How do you grip a surface where greasy side chains lie among charged ones? That was the problem posed by Gar1, an H/ACA RNA-protein complex protein from Sulfolobaceae. The site's strands and loops mixed leucine, isoleucine and tyrosine with lysine and aspartate, and covering a charge without giving it a partner is costly.

The target sequence: MTRSRLIELGTYEKKTLKNKYLIKANKNDYVHLNPIGKIIIDEQGKRVAKVIDVIGNINEPYILAYPLTEDEPKTKLYLEITNRESKKRRNRR

The starting binder, a nanobody: QVKLQQSGGGLVQPGGSLRLSCAASESLDDVLKMGWYRQAPGNQRELVATIIEDGTTYYADSVKGRFTISRDNAKNTVYLQMNNLEPGDTAVYYCNLIDLLDPINRGNYWGQGTQVTVSS

Every structure and every verdict on binding came from computation, and none was measured. Numbering ran sequentially along each chain, without an antibody scheme. Each round edited the best design so far, which I'll call the parent.

## Round 1: R106F

The change was R106F, and the predicted verdict was destabilizing for binding. In the binder's CDR3 loop, Arg106 had rested against target Ile36. Phenylalanine might seem a natural partner for isoleucine, but the variant could not be placed reliably, leaving the cause unclear.

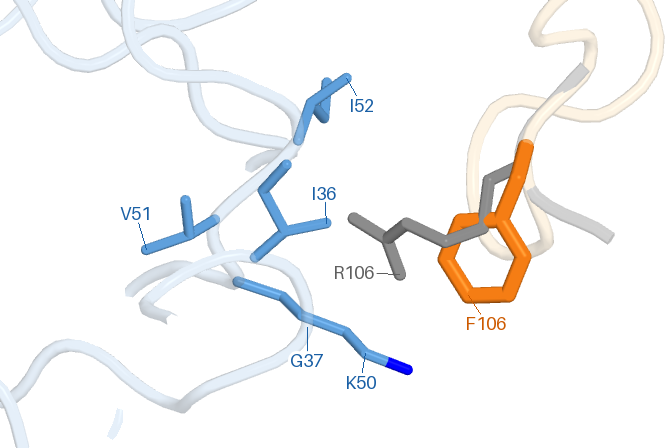
R106F near target Ile36 and Ile52, with the old side chain gray, the new one orange and target residues blue. Here and below, any dashes link polar atoms that lie close in one sampled model; the text follows the consensus of the predictions, so the two can differ.

## Round 2: K33N

When K33N was introduced into the parent, predicted binding weakened. Lys33 in CDR1 had formed a salt bridge with target Asp53 and leaned on Ile55. No dependable complex emerged, but short, neutral asparagine presumably could not replace that charge pair.

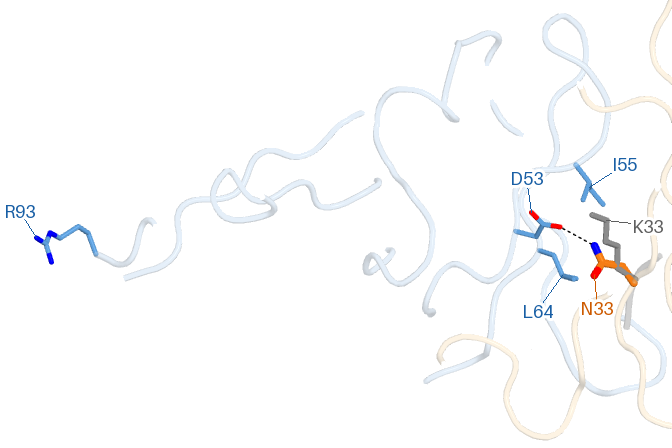
K33N beside target Asp53 and Ile55.

## Round 3: D29Y, L32W, Y58F, N108E

As a result of these replacements, computed affinity fell sharply. Binder Asp29 and Leu32 had met target Lys18, Tyr58 had covered target Ile55, Gly56 and Tyr62, and Asn108 had lacked a steady partner. With the new arrangement uncertain, no single replacement could be blamed.

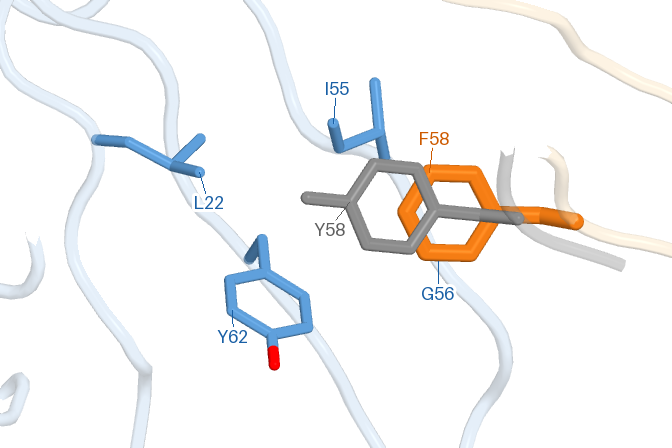
Y58F near target Ile55, Gly56 and Tyr62.

## Round 4: D29W, E53W, L100D, R106V

This set was predicted to be strongly destabilizing for binding. Glu53 in CDR2 had hydrogen-bonded to target Thr16 and the backbone of Leu17 and Lys18. Tryptophan probably could not reproduce that network, although the other replacements and an unresolved complex clouded the inference.

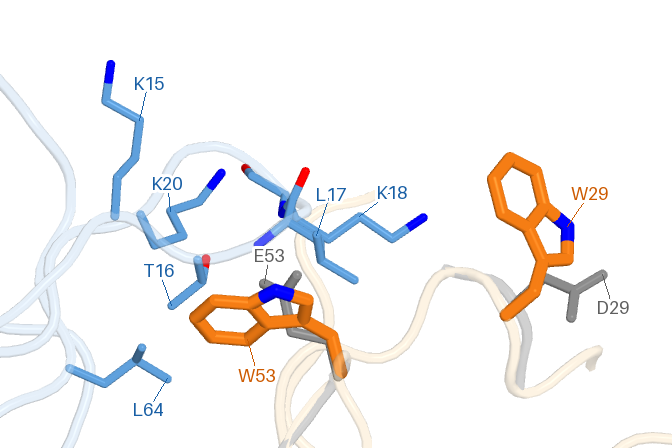
E53W and D29W overlaid on the parent's pose, near target Thr16, Leu17 and Lys18.

## Round 5: L32Q, T56D, Y58S, N108L

When these entered the parent, modelled binding weakened greatly. Binder Leu32 had lain along target Lys18 and Lys20, while Tyr58 had covered the target's Ile55 patch. Polar replacements may have sacrificed that packing, but there was no trustworthy structure to check.

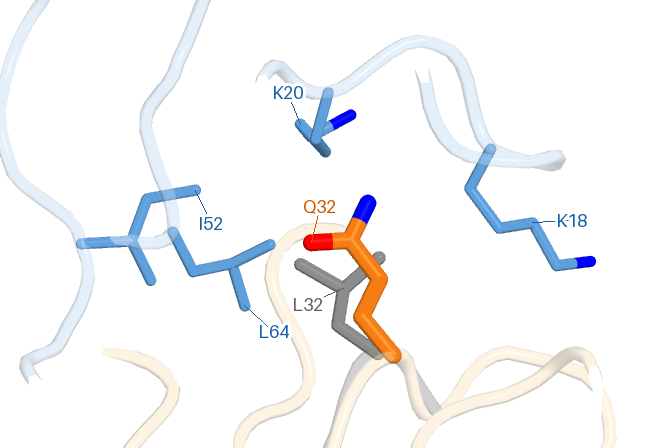
L32Q overlaid on the parent's pose, near target Lys18 and Lys20.

## Round 6: T50L

With T50L alone, expected affinity dropped steeply. Thr50 in CDR2 had sat against target Ile55. The variant found no convincing fit, so perhaps leucine, though greasier, was the wrong shape for that space.

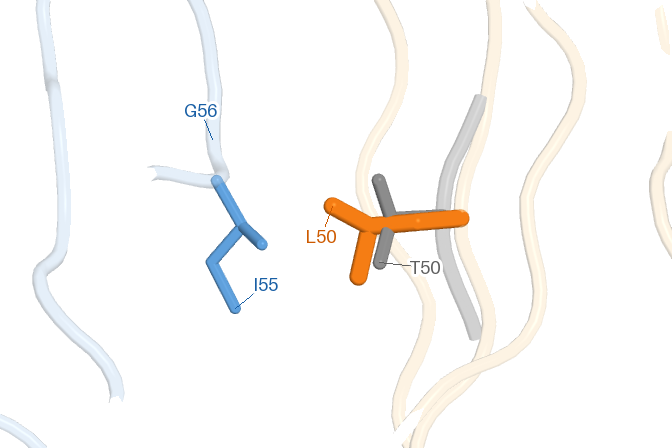
T50L overlaid on the parent's pose, beside target Ile55 and Gly56.

## Round 7: L32A, Y59L

The computed verdict on this pair was strongly destabilizing. Alanine trimmed the binder side chain that had met target Lys18 and Lys20. Binder Tyr59 had bonded to target Asn57 through its backbone, which leucine also offers, but the variant's placement was too uncertain to separate the effects. The starting design remained the parent.

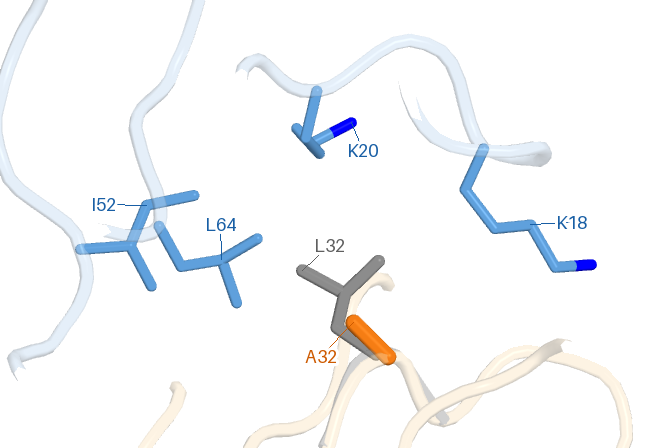
L32A overlaid on the parent's pose, near target Lys18, Lys20 and Ile52.

## Round 8: Y58W, P103G

When this pair was introduced, predicted binding improved, and both were carried forward. Trp58 in CDR2 kept tyrosine's contacts with target Ile55, Gly56 and Tyr62 and also reached Leu22. In CDR3, Gly103 only grazed target Tyr66, but Leu100 settled against that ring and Arg106 bonded to the backbone of target Ile52, while Ile98 lost touch with target Asp53. The broader ring, a freer loop, or both could have helped.

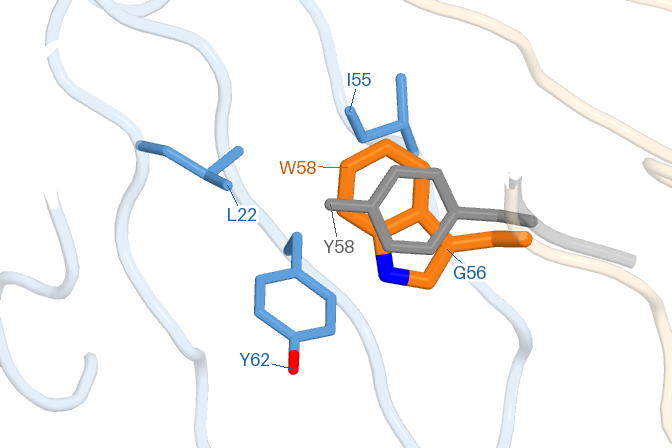
Y58W against target Leu22, Ile55, Gly56 and Tyr62.

## Round 9: L32Y, T50A, Y59E, R106Q

These replacements lowered computed affinity by a wide margin. They altered binder Leu32, Thr50 and Arg106, each of which had touched target Ile52 or Ile55. Disturbed packing was plausible, though no reliable complex showed it.

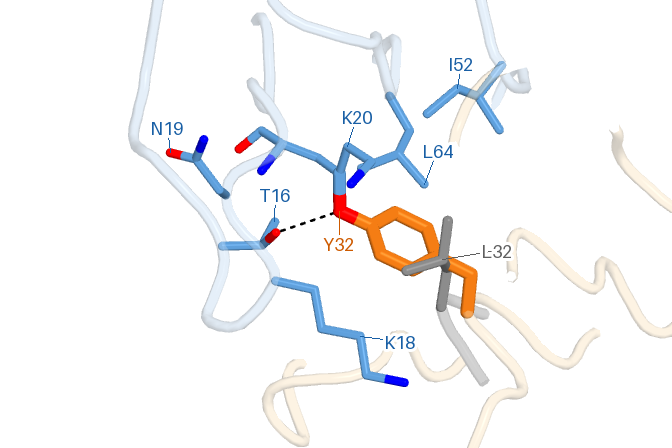
L32Y among target Lys18, Lys20, Ile52 and Leu64.

## Round 10: D54N

The change was D54N, and the prediction was a large loss of binding. Asp54 in CDR2 had paired with target Lys14 and touched Leu17. The new contacts were unresolved, but asparagine preserves size while removing charge, which pointed to the salt bridge.

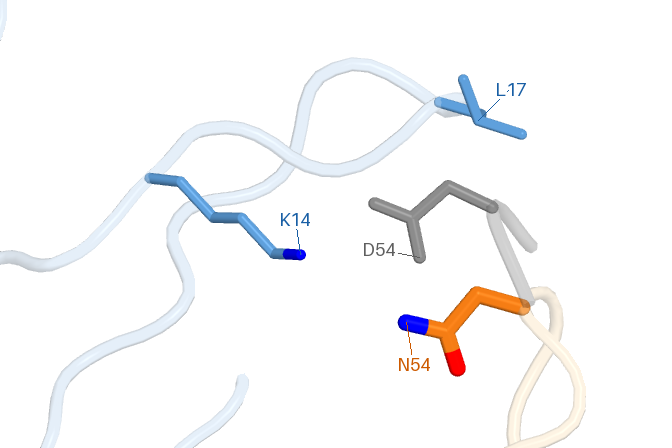
D54N beside target Lys14 and Leu17.

## Round 11: D54Y

When D54Y went into the same parent, predicted binding was again much weaker. No clear fit emerged. Any packing that a ring might offer target Leu17 apparently could not repay the lost charge pair with Lys14.

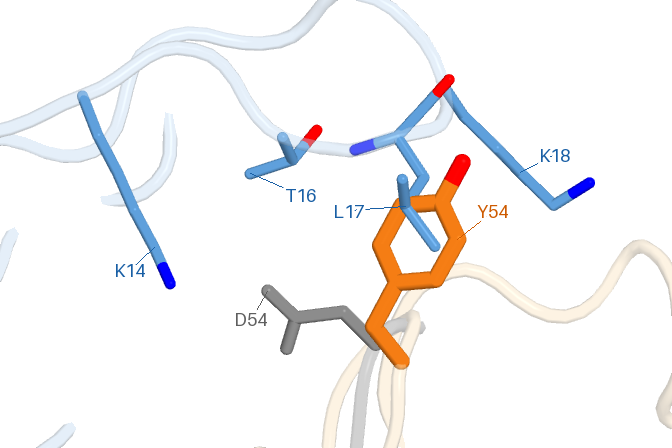
D54Y overlaid on the parent's pose, near target Lys14 and Leu17.

## Round 12: L100N

As a result of L100N, modelled affinity increased, giving a new parent. Leu100 in CDR3 had rested on target Lys20 and Tyr66, whereas Asn100 hydrogen-bonded to that tyrosine. Nearby, binder Ile104 gained packing and a backbone hydrogen bond with target Lys50, and the backbone of binder Asn105 bonded to target Tyr66. The polar residue seemed to let the loop seat itself better.

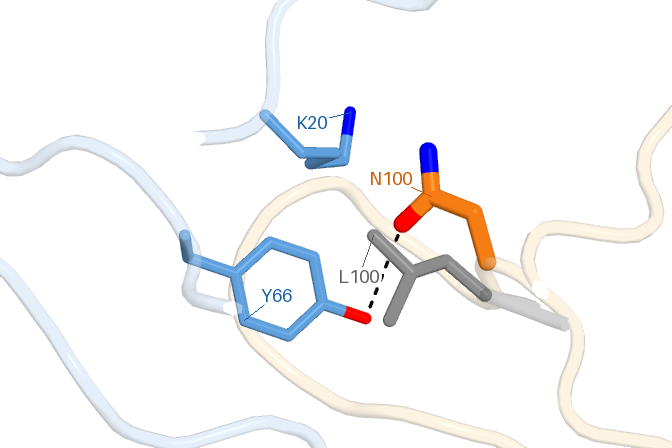
L100N beside target Lys20 and Tyr66.

## Round 13: E53D, R106F

This pair's predicted verdict was strongly destabilizing. Binder Asp53 kept glutamate's hydrogen bonds, and Thr56 gained one to target Lys14. Phe106 lay against target Lys20, Ile52 and Tyr66, but arginine's hydrogen bonds vanished, as did the links from binder Asn100 to target Tyr66 and from binder Ile104 to target Lys50. The damage therefore probably lay in CDR3.

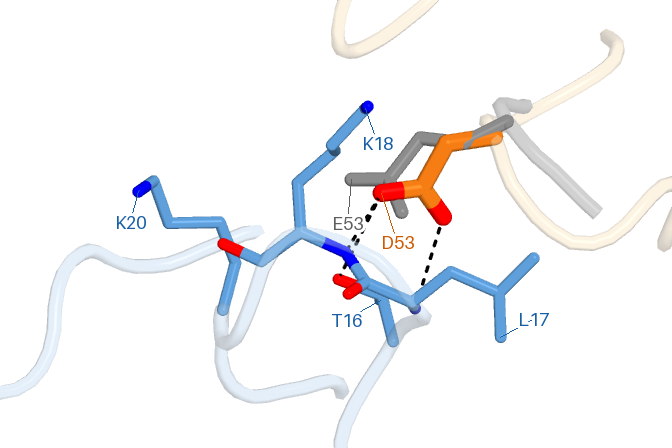
E53D beside target Thr16, Leu17 and Lys18.

## Round 14: W58Y, I104E

When these were introduced, computed binding weakened severely. Binder Trp58 had reached target Leu22, and binder Ile104 had held target Lys50. Glutamate might have paired with that lysine, but without a credible complex, neither replacement could be judged alone.

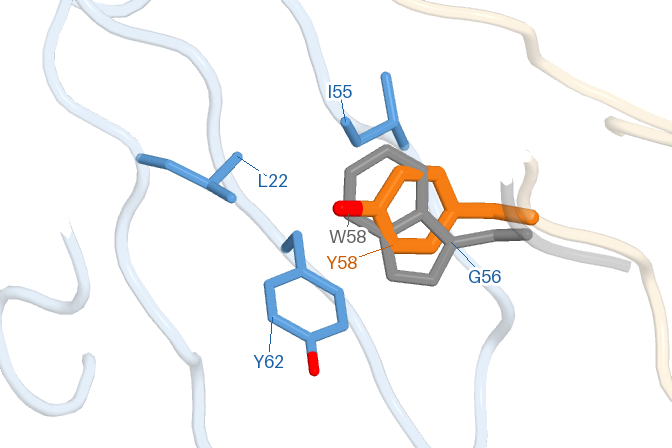
W58Y near target Leu22, Ile55 and Tyr62.

## Round 15: E53D, L101S, I104E, R106F

With these replacements, predicted affinity increased, and all were kept. Binder Asp53 and Phe106 made the same contacts as in round 13. Now, however, Glu104 formed a salt bridge with target Lys50 and touched Tyr66, while the backbone of Ser101 bonded to target Lys20. Binder Asp30, Leu32 and Thr56 gained contacts with target Lys18, Leu64 and Lys14 respectively, although Asn100 and Asn105 lost their bonds to target Tyr66.

Only L101S and I104E separated this variant from round 13, so together they turned a large predicted loss into a gain, perhaps by giving CDR3 new anchors.

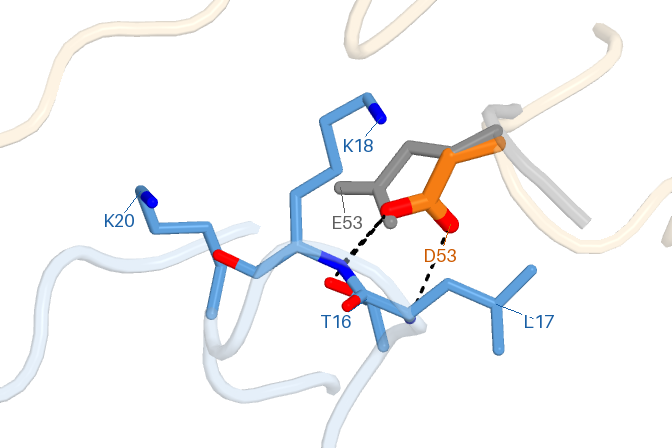
E53D with target Thr16, Leu17, Lys18 and Lys20.

## Round 16: W58Y, I98L

The modelled verdict here was destabilizing. Binder Tyr58 fell short of target Leu22, Leu98 only brushed target Ile52 and Asp53 where isoleucine had packed, and binder Lys33 slipped off target Ile55. Even conservative replacements appeared to loosen the fit.

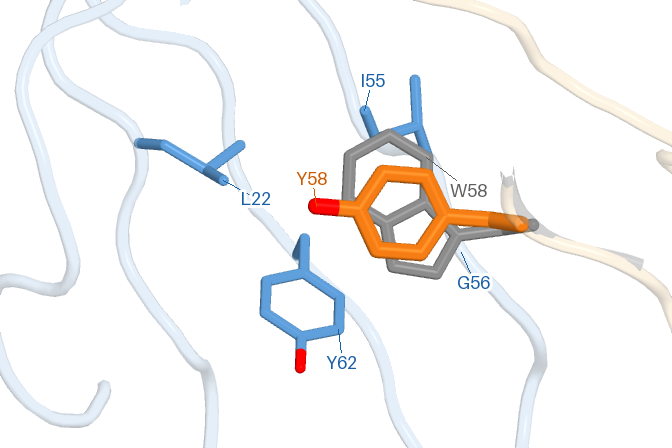
W58Y beside target Leu22, Ile55, Gly56 and Tyr62.

## Round 17: D30S, W58F, N100W, E104L

When this set entered the parent, expected binding weakened greatly. Binder Phe58 retained tryptophan's partners, but Ser30 and Leu104 gave up the salt bridges to target Lys18 and Lys50. Trp100 lay on target Lys20 without asparagine's hydrogen bond, and backbone bonds from binder Ser101 and Asp102 disappeared. These combined polar losses were the likeliest cause.

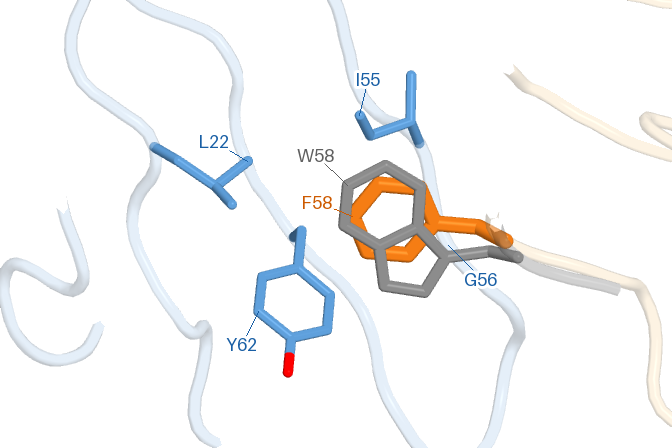
W58F against target Leu22, Ile55 and Tyr62.

## What the predictions favored

The best design came from round 15, with predicted binding far better than at the start. It carried E53D, Y58W, L100N, L101S, P103G, I104E and R106F.

Its sequence: QVKLQQSGGGLVQPGGSLRLSCAASESLDDVLKMGWYRQAPGNQRELVATIIDDGTTWYADSVKGRFTISRDNAKNTVYLQMNNLEPGDTAVYYCNLIDNSDGENFGNYWGQGTQVTVSS

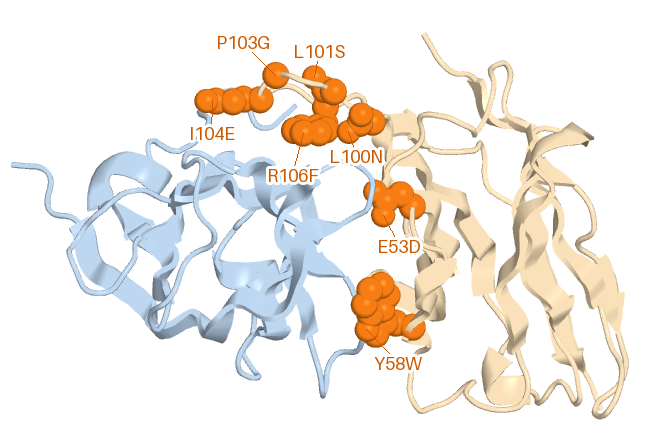
The final complex, with the target pale blue, the binder pale orange and side chains that differ from the start as orange spheres.

So what did Gar1 want? The predictions favored close packing on its hydrophobic strands: binder Leu47, Thr50 and Trp58 around target Ile55, with the large ring reaching Leu22, and binder Leu32, Ile98 and Phe106 around target Ile52.

They also favored partners for its charges. Acidic residues at binder positions 30, 54 and 104 met target Lys18, Lys14 and Lys50, and binder Lys33 met target Asp53. A carboxylate at binder position 53 held the target from Thr16 to Lys18, while small polar residues at binder positions 100 and 101 hydrogen-bonded to target Lys20.

The clearest things to avoid were neutralizing binder Lys33 or Asp54 and putting leucine at position 50. Phenylalanine at 106 was favored only alongside Ser101 and Glu104, so the predictions argued for designing CDR3 as a unit.